Interviewer: The target is S-adenosylmethionine decarboxylase from an uncultured Caudovirales phage.

Target sequence: MQPLRTWGKHMILDAAGCSPKMIGSHTVVTSFAKTLVKRIEMVPFGEPQVVMFGSGNKKGYTLVQLIETSNICAHFVEENNSMYLDVFSCKNFDPAVVKETVYEFFDAQKFNIKVLVRQAPVERLC

Starting binder: SEENRRIFYRFFRRLLELWAGAGEVEERLGMPSPFDHFEARERFEELYARLVRENGEADEEALEEFLEEVQEEIEEAIEELEREHRRRFGQ

Modelled complex:
């Protein structure tokens, strides 16, 4: 993987049509976090945090996994079987690997994906 | 290939279902199982990759045998967990 030319890369993945059984399983969500970190060649910092959070139409697991190059966060929504994933890293990664991993674990049917450059507007001395 | 990917997905989902079921038992007993689902997933992925590399196709019989082996490993881990629970809380 080529080094980043900017400070960071931020992938935003919103998915619909997820398997209710898989997004509702603490074990599956935990396994997803560990697998994704390995597949995008990141180094985990501590264990993934997987907590059932929210109520009503926002109820679902929240995932936070620190990595040495920033973090992965996700929110799973039980009401409509959707999920919202952030992969933010100062080390480069392949967005296609992230999308494939989401599909494999959650059987997501539709995706909205954005990949953003993250770069603070630091001043240059000239 | 597309057919190999469909076979991978189908068997991988079955593996995830076994893990979700095992997780329910662990939660009910309030104790973590000694079964390492992360390691088991890596074994599944390595087996799939080897079958495709060596045979050009994902051999479903070999994958089925793998799932049966994992199911037995989970059952043994759960039995051990249940024995430990009885030892700590039963008389």
């Amino acid at each position: 993987m080529q080094p980043l030319r900017t400070w960071g890369k931020h992938m935003i993945l919103d998915a619909a049509g997820c398997s209710p059984k898989m997004i509702g399983s603490h074990t599956v969500v935990t396994s997803f976090a560990k697998t994704l970190v390995k597949r995008i060649e990141m180094v985990p910092f501590g264990e993934p945090q997987v907590v059932m959070f929210g109520s009503g139409n926002k109820k679902g697991y929240t995932l936070v996994q620190l990595i040495e190059t920033s973090n992965i966060c996700a929110h799973f929504v039980e009401e409509n079987n959707s999920m919202y994933l952030d992969v933010f890293s100062c080390k480069n990664f392949d967005p296609a690997v992230v999308k494939e991993t989401v599909y494999e674990f959650f059987d997501a049917q539709k995706f909205n994906i954005k990949v953003l450059v993250r770069q603070a507007p630091v001043e240059r001395l000239c | 290939s597309e057919e190999n990917r469909r076979i991978f997905y189908r068997f991988f989902r079955r593996l995830l279902e076994l893990w979700a079921g095992a997780g329910e038992v662990e939660e009910r007993l309030g104790m973590p199982s000694p079964f390492d689902h992360f390691e088991a997933r890596e074994r599944f992925e390595e087996l799939y990759a080897r079958l495709v590399r060596e045979n050009g196709e994902a051999d479903e019989e070999a994958l089925e045998e793998f799932l049966e082996e994992v199911q037995e490993e989970i059952e043994e881990a759960i039995e051990e967990l249940e024995r430990e629970h009885r030892r700590r809380f039963g008389q």

All structures and binding outcomes here are computed predictions, not measurements.

How do R13H and H37S together alter the way the binder recognises the target?

Designer: Predicted recognition worsens, so the starting binder remains the working design. Its R13, on helix 1, forms a salt bridge with target D107, while its H37, on helix 2, rests against target T27. Histidine is shorter than arginine and usually uncharged, so the bridge may be lost. But this design cannot be placed reliably on the target, and either substitution could be responsible.

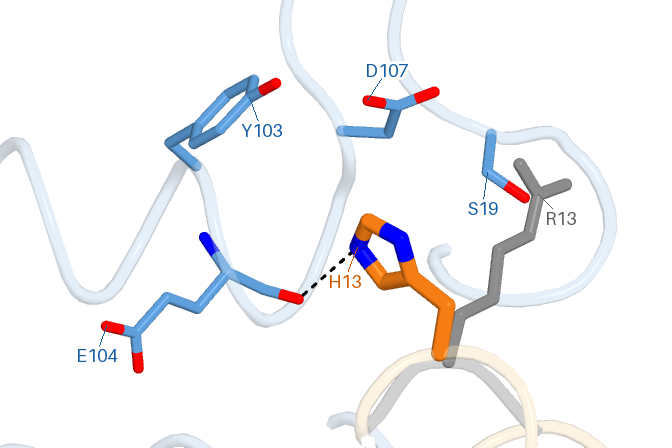
R13H near target S19, Y103, E104 and D107, with the old side chain gray, the new one orange and target residues blue. Each close-up shows one of several predicted models, with close polar atoms joined by dashes; the text goes by what most predictions agree on, which may be fewer bonds.

Interviewer: Does H37S alone improve affinity?

Designer: No, predicted affinity is about steady, and H37 stays. Serine gives up the contact with target T27 and only grazes target S31. Since that costs little, R13H is the likelier cause of the previous decline.

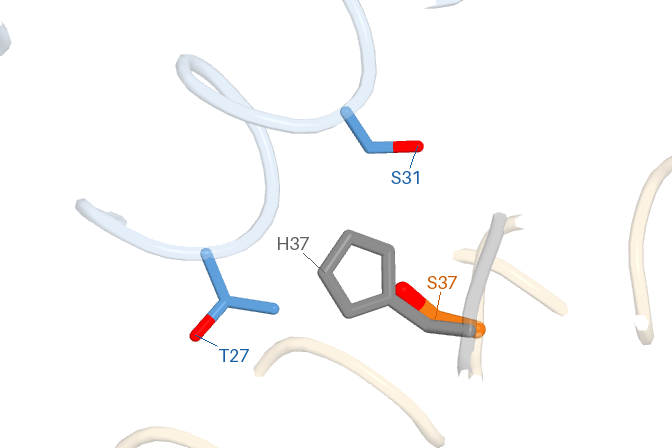
H37S with target T27 and S31.

Interviewer: Would you call R41I affinity-enhancing, affinity-reducing or neutral?

Designer: Strongly enhancing, as modelled, and it joins the working design. On helix 2, arginine hydrogen-bonds to target T35 and lies against both T35 and F105. Isoleucine keeps only the F105 contact, but elsewhere binder Y9 gains a hydrogen bond to target E100, and binder W19 and F38 settle against target T27 and T35, respectively. A compact hydrophobic side chain may suit the aromatic ring and let both helices seat better.

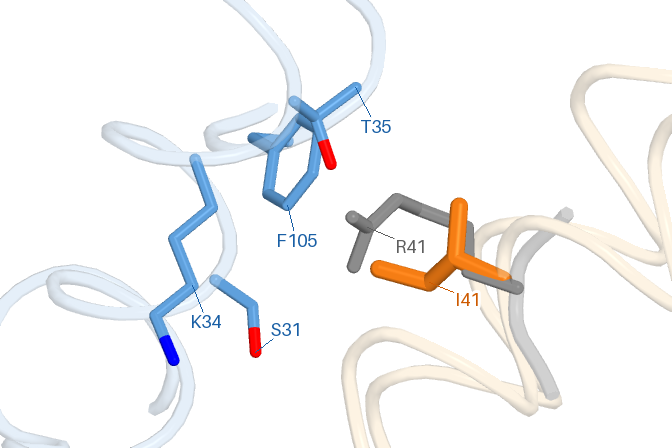
R41I with target S31, K34, T35 and F105.

Interviewer: If we introduce I41V, should we expect an improvement?

Designer: No, expect a decline, so isoleucine stays. Valine, one carbon smaller, loses target F105 and scarcely reaches target T35. Binder R13 also loses a hydrogen bond to target Y103. Being hydrophobic seems insufficient here unless the side chain can reach the ring.

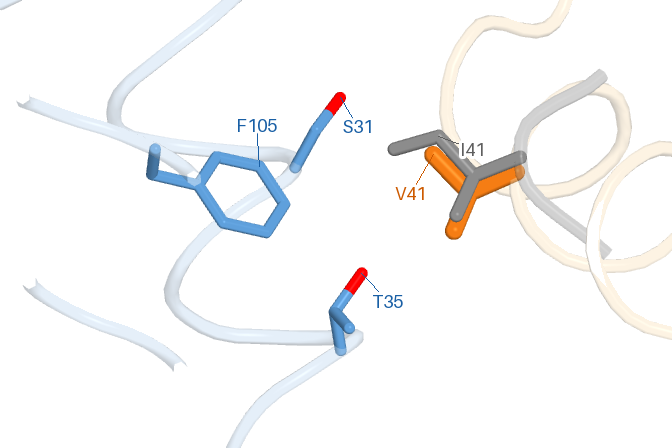
I41V with target S31, T35 and F105.

Interviewer: What do F12Y and R13K together do to recognition?

Designer: It worsens sharply in the prediction, and neither is kept. Tyrosine preserves phenylalanine's packing against target E104 and F105 and adds a hydrogen bond to target R39. Lysine retains the salt bridge to target D107 but loses arginine's packing there, along with its packing and hydrogen bond to target Y103. Binder E27 gains a hydrogen bond to the backbone of target H26. New hydrogen bonds evidently do not guarantee a better design, though the cost cannot be assigned to either substitution.

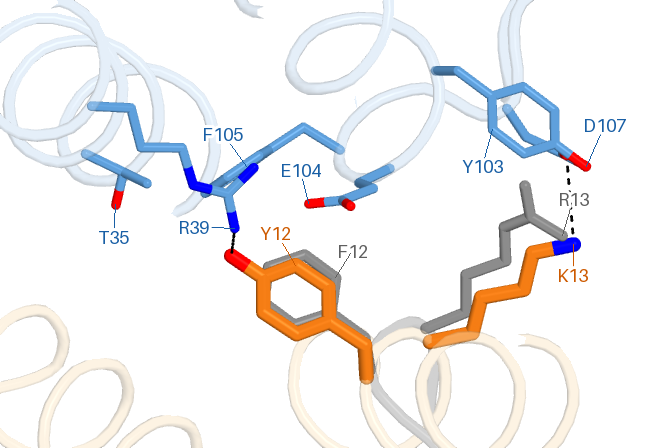
F12Y and R13K with target T35, R39, Y103, E104, F105 and D107.

Interviewer: Can you tell me whether F8D improves affinity?

Designer: Predicted affinity drops steeply, so F8 stays. This helix 1 ring lies against target E104. Aspartate removes that broad surface and would bring a negative charge near the glutamate. Repulsion is plausible, but there is no dependable model of the complex to confirm it.

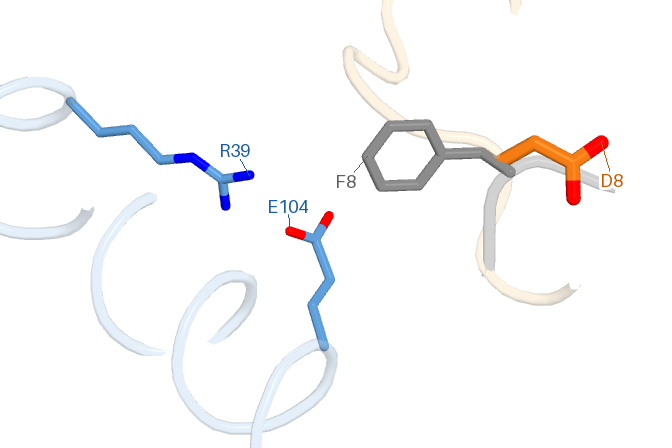
F8D with target R39 and E104.

Interviewer: How would you categorise F12N?

Designer: As strongly affinity-reducing in the prediction, so it is not kept. Binder F12 covers target E104 and F105, and a small polar amide probably cannot replace its ring. Where asparagine would sit is uncertain, because no trustworthy binding arrangement emerges.

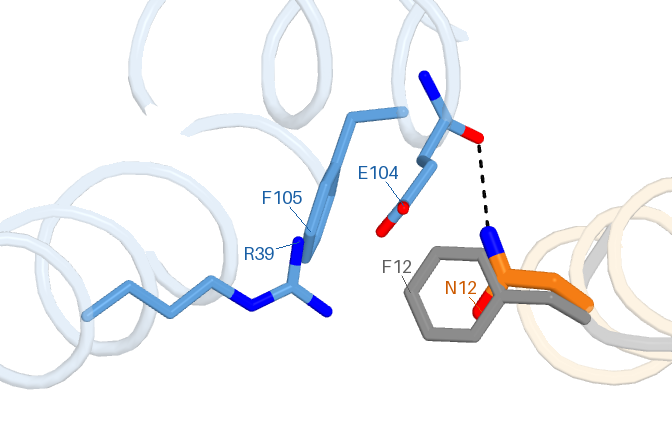
F12N with target R39, E104 and F105.

Interviewer: Should we expect a better binder from E27N?

Designer: No, expect no meaningful change, and E27 stays. This helix 1 glutamate only brushes target Y61, and asparagine has no lasting partner. Binder R13 shifts its hydrogen bond with target Y103 to that residue's backbone, and the backbone of binder A20 gains one to target S25, with no apparent net benefit.

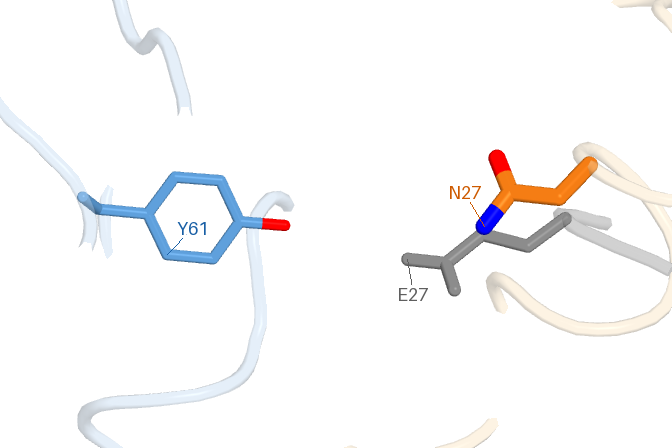
E27N with target Y61.

Interviewer: How does recognition respond to Y9R with E17S?

Designer: It is predicted to improve, and both helix 1 substitutions enter the working design. Tyrosine touches target E100, Y103 and E104, hydrogen-bonding to E100, whereas arginine keeps the packing against the latter two. Binder E17 has a salt bridge to target K21 and leans on target M22, while serine only skims them. Meanwhile, binder R13 exchanges its hydrogen bond to target Y103 for bonds to the backbone of Y103 and E104. That grip may outweigh the losses, but neither substitution can take the credit alone.

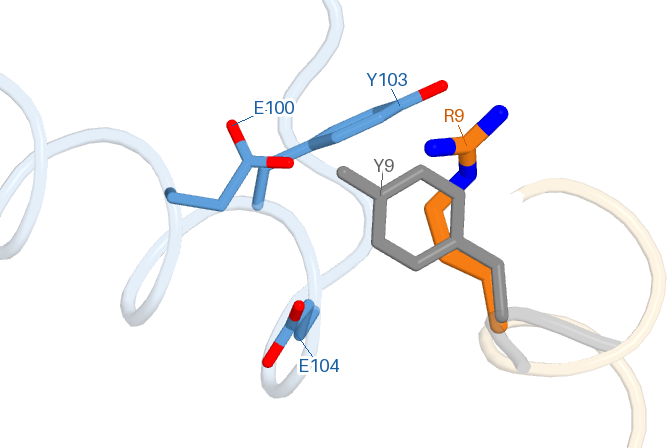
Y9R with target E100, Y103 and E104.

Interviewer: Does E26V raise affinity?

Designer: No, computed affinity stays about level, and E26 is retained. Neither glutamate nor valine engages the target consistently from this helix 1 position, which may explain the indifference. Binder W19 loses its contact with target T27 at no evident cost.

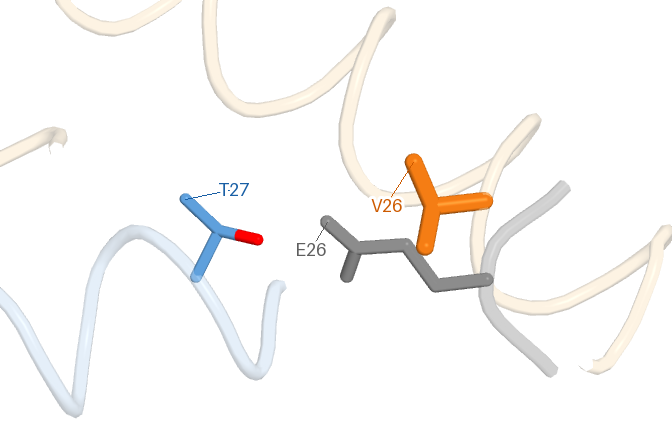
E26V with target T27.

Interviewer: Is R9K enhancing, reducing or neutral for affinity?

Designer: Reducing, by prediction, so R9 stays. Lysine forms a salt bridge with target E100 and still touches target Y103, but loses target E104. Binder R13 also loses its bond to that residue's backbone, and binder F38 comes away from target T35 and K38. Charge alone seems insufficient, and arginine's longer, flat-ended side chain may support the surrounding fit.

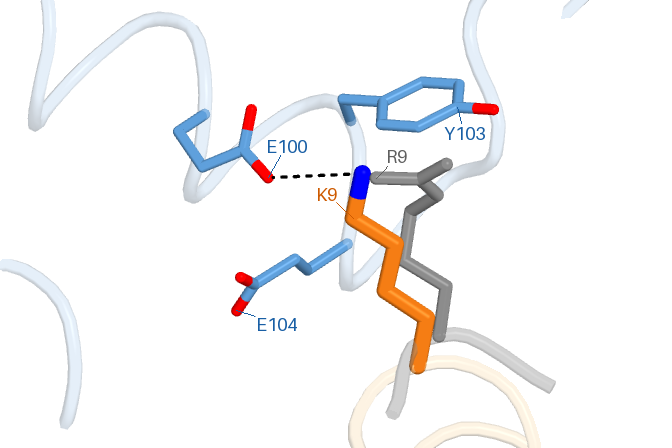
R9K with target E100, Y103 and E104.

Interviewer: Would you expect F12R to help?

Designer: No, expect a large decline, so F12 remains. The ring against target E104 and F105 gives way to a flexible, charged side chain. One might imagine it pairing with the glutamate, but the design has no reliable placement on the target. Together with F12N, this suggests a need for nonpolar bulk here.

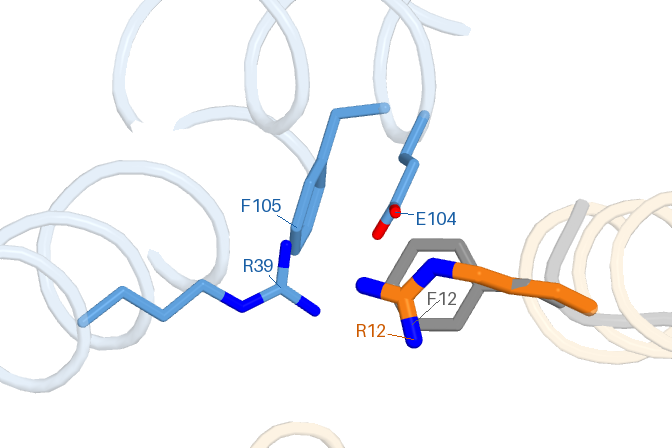
F12R with target R39, E104 and F105.

Interviewer: How does R13M affect recognition?

Designer: Modelled recognition worsens, and R13 stays. Methionine touches target M22 and D107, but cannot reproduce arginine's salt bridge to D107 or its hydrogen bonds to the target backbone at Y103 and E104. Those polar interactions probably matter more than filling the space, and a bridge gained between binder R5 and target E100 does not compensate.

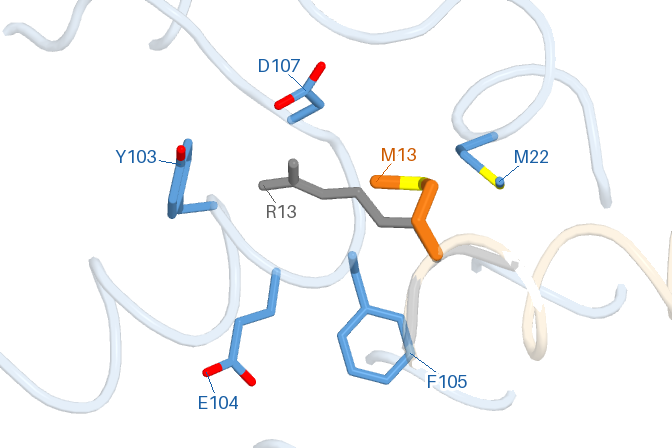
R13M with target M22, Y103, E104, F105 and D107.

Interviewer: Is affinity any higher with R9P?

Designer: No, predicted affinity falls, and the working design is unchanged. Proline keeps arginine's contact with target Y103 but, like lysine, misses target E104. Binder F38 also parts from target K38. Proline lacks the backbone hydrogen needed for helical bonding, so it may strain helix 1 as well.

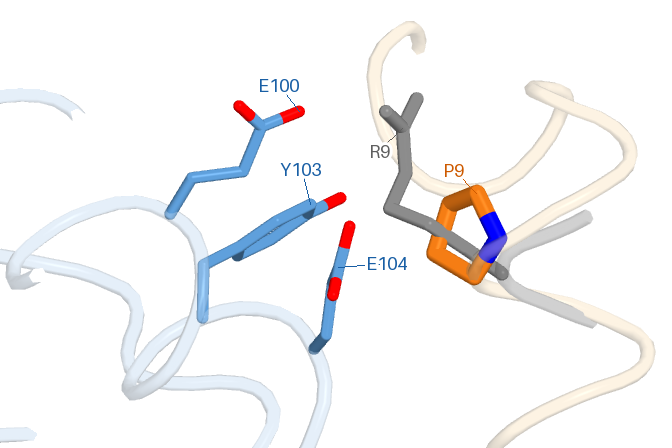
R9P with target E100, Y103 and E104.

Interviewer: Which category does E45Q fall into?

Designer: Affinity-neutral in the prediction, so E45 stays. On helix 2, its salt bridge with target R39 becomes a hydrogen bond from glutamine, while binder F38 loses touch with target K38. A neutral polar partner appears to serve that arginine about as well as a charged one.

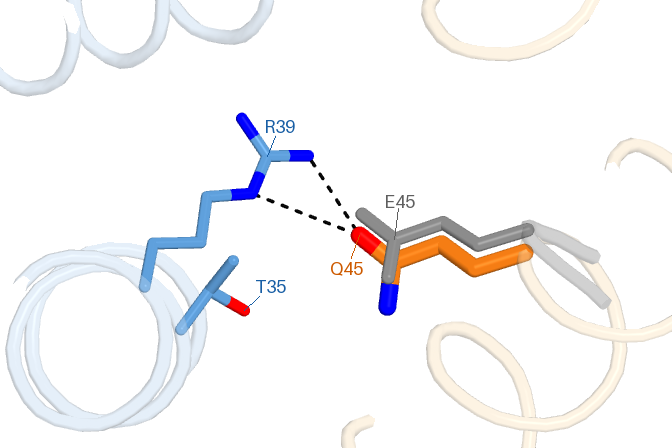
E45Q with target T35 and R39.

Interviewer: If we introduce W19M, should the binder improve?

Designer: Yes, a large improvement is expected, and this becomes the working design. Both side chains lie against target T27 from helix 1. Binder S17 gains a hydrogen bond to target K21, while binder F38 loses its contact with target K38. Slender, flexible methionine may fit more easily than tryptophan's rigid rings, although these contacts do not explain the size of the gain.

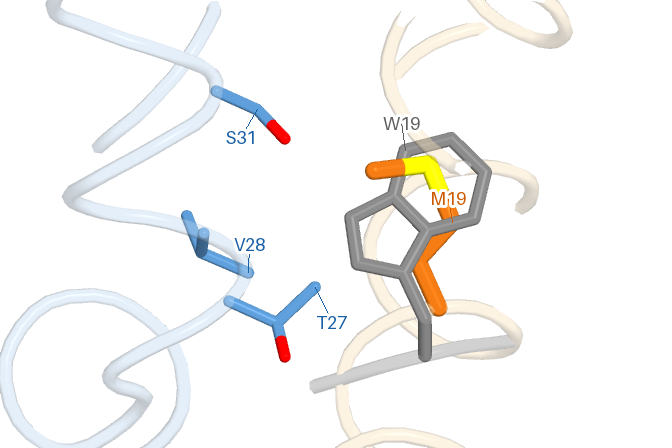
W19M with target T27, V28 and S31.

Interviewer: Which design is best overall?

Designer: The one carrying Y9R, E17S, W19M and R41I. It ranks far above the start, and its interface is predicted with confidence.

Final sequence: SEENRRIFRRFFRRLLSLMAGAGEVEERLGMPSPFDHFEAIERFEELYARLVRENGEADEEALEEFLEEVQEEIEEAIEELEREHRRRFGQ

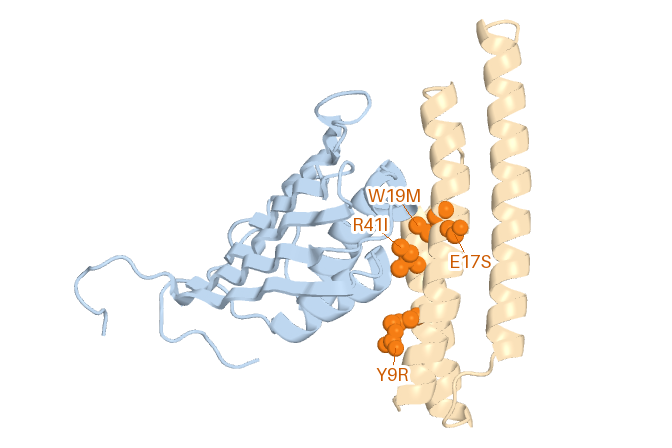
The whole final complex, with the target pale blue, the binder pale orange and side chains that differ from the start as orange spheres.

Interviewer: What does this target want from a binder?

Designer: The predictions favor nonpolar packing around target E104 and F105, supplied by phenylalanines at binder positions 8 and 12 and isoleucine at 41. Binder L16 joins that patch, though its role is untested. They also favor arginine at 13, holding target D107 and the nearby backbone, and arginine at 9, which spans target Y103 and E104 and bridges to target E100 in the final design. Methionine is preferred to tryptophan at binder position 19, beside target T27. Serine at 17 is supported only in combination with Y9R.

Binder positions 26, 27, 37 and 45 each tolerate the one replacement examined. The predictions argue against aspartate at 8, asparagine or arginine at 12, lysine or proline at 9, giving up arginine at 13, and either the shorter valine or the long, charged arginine at 41.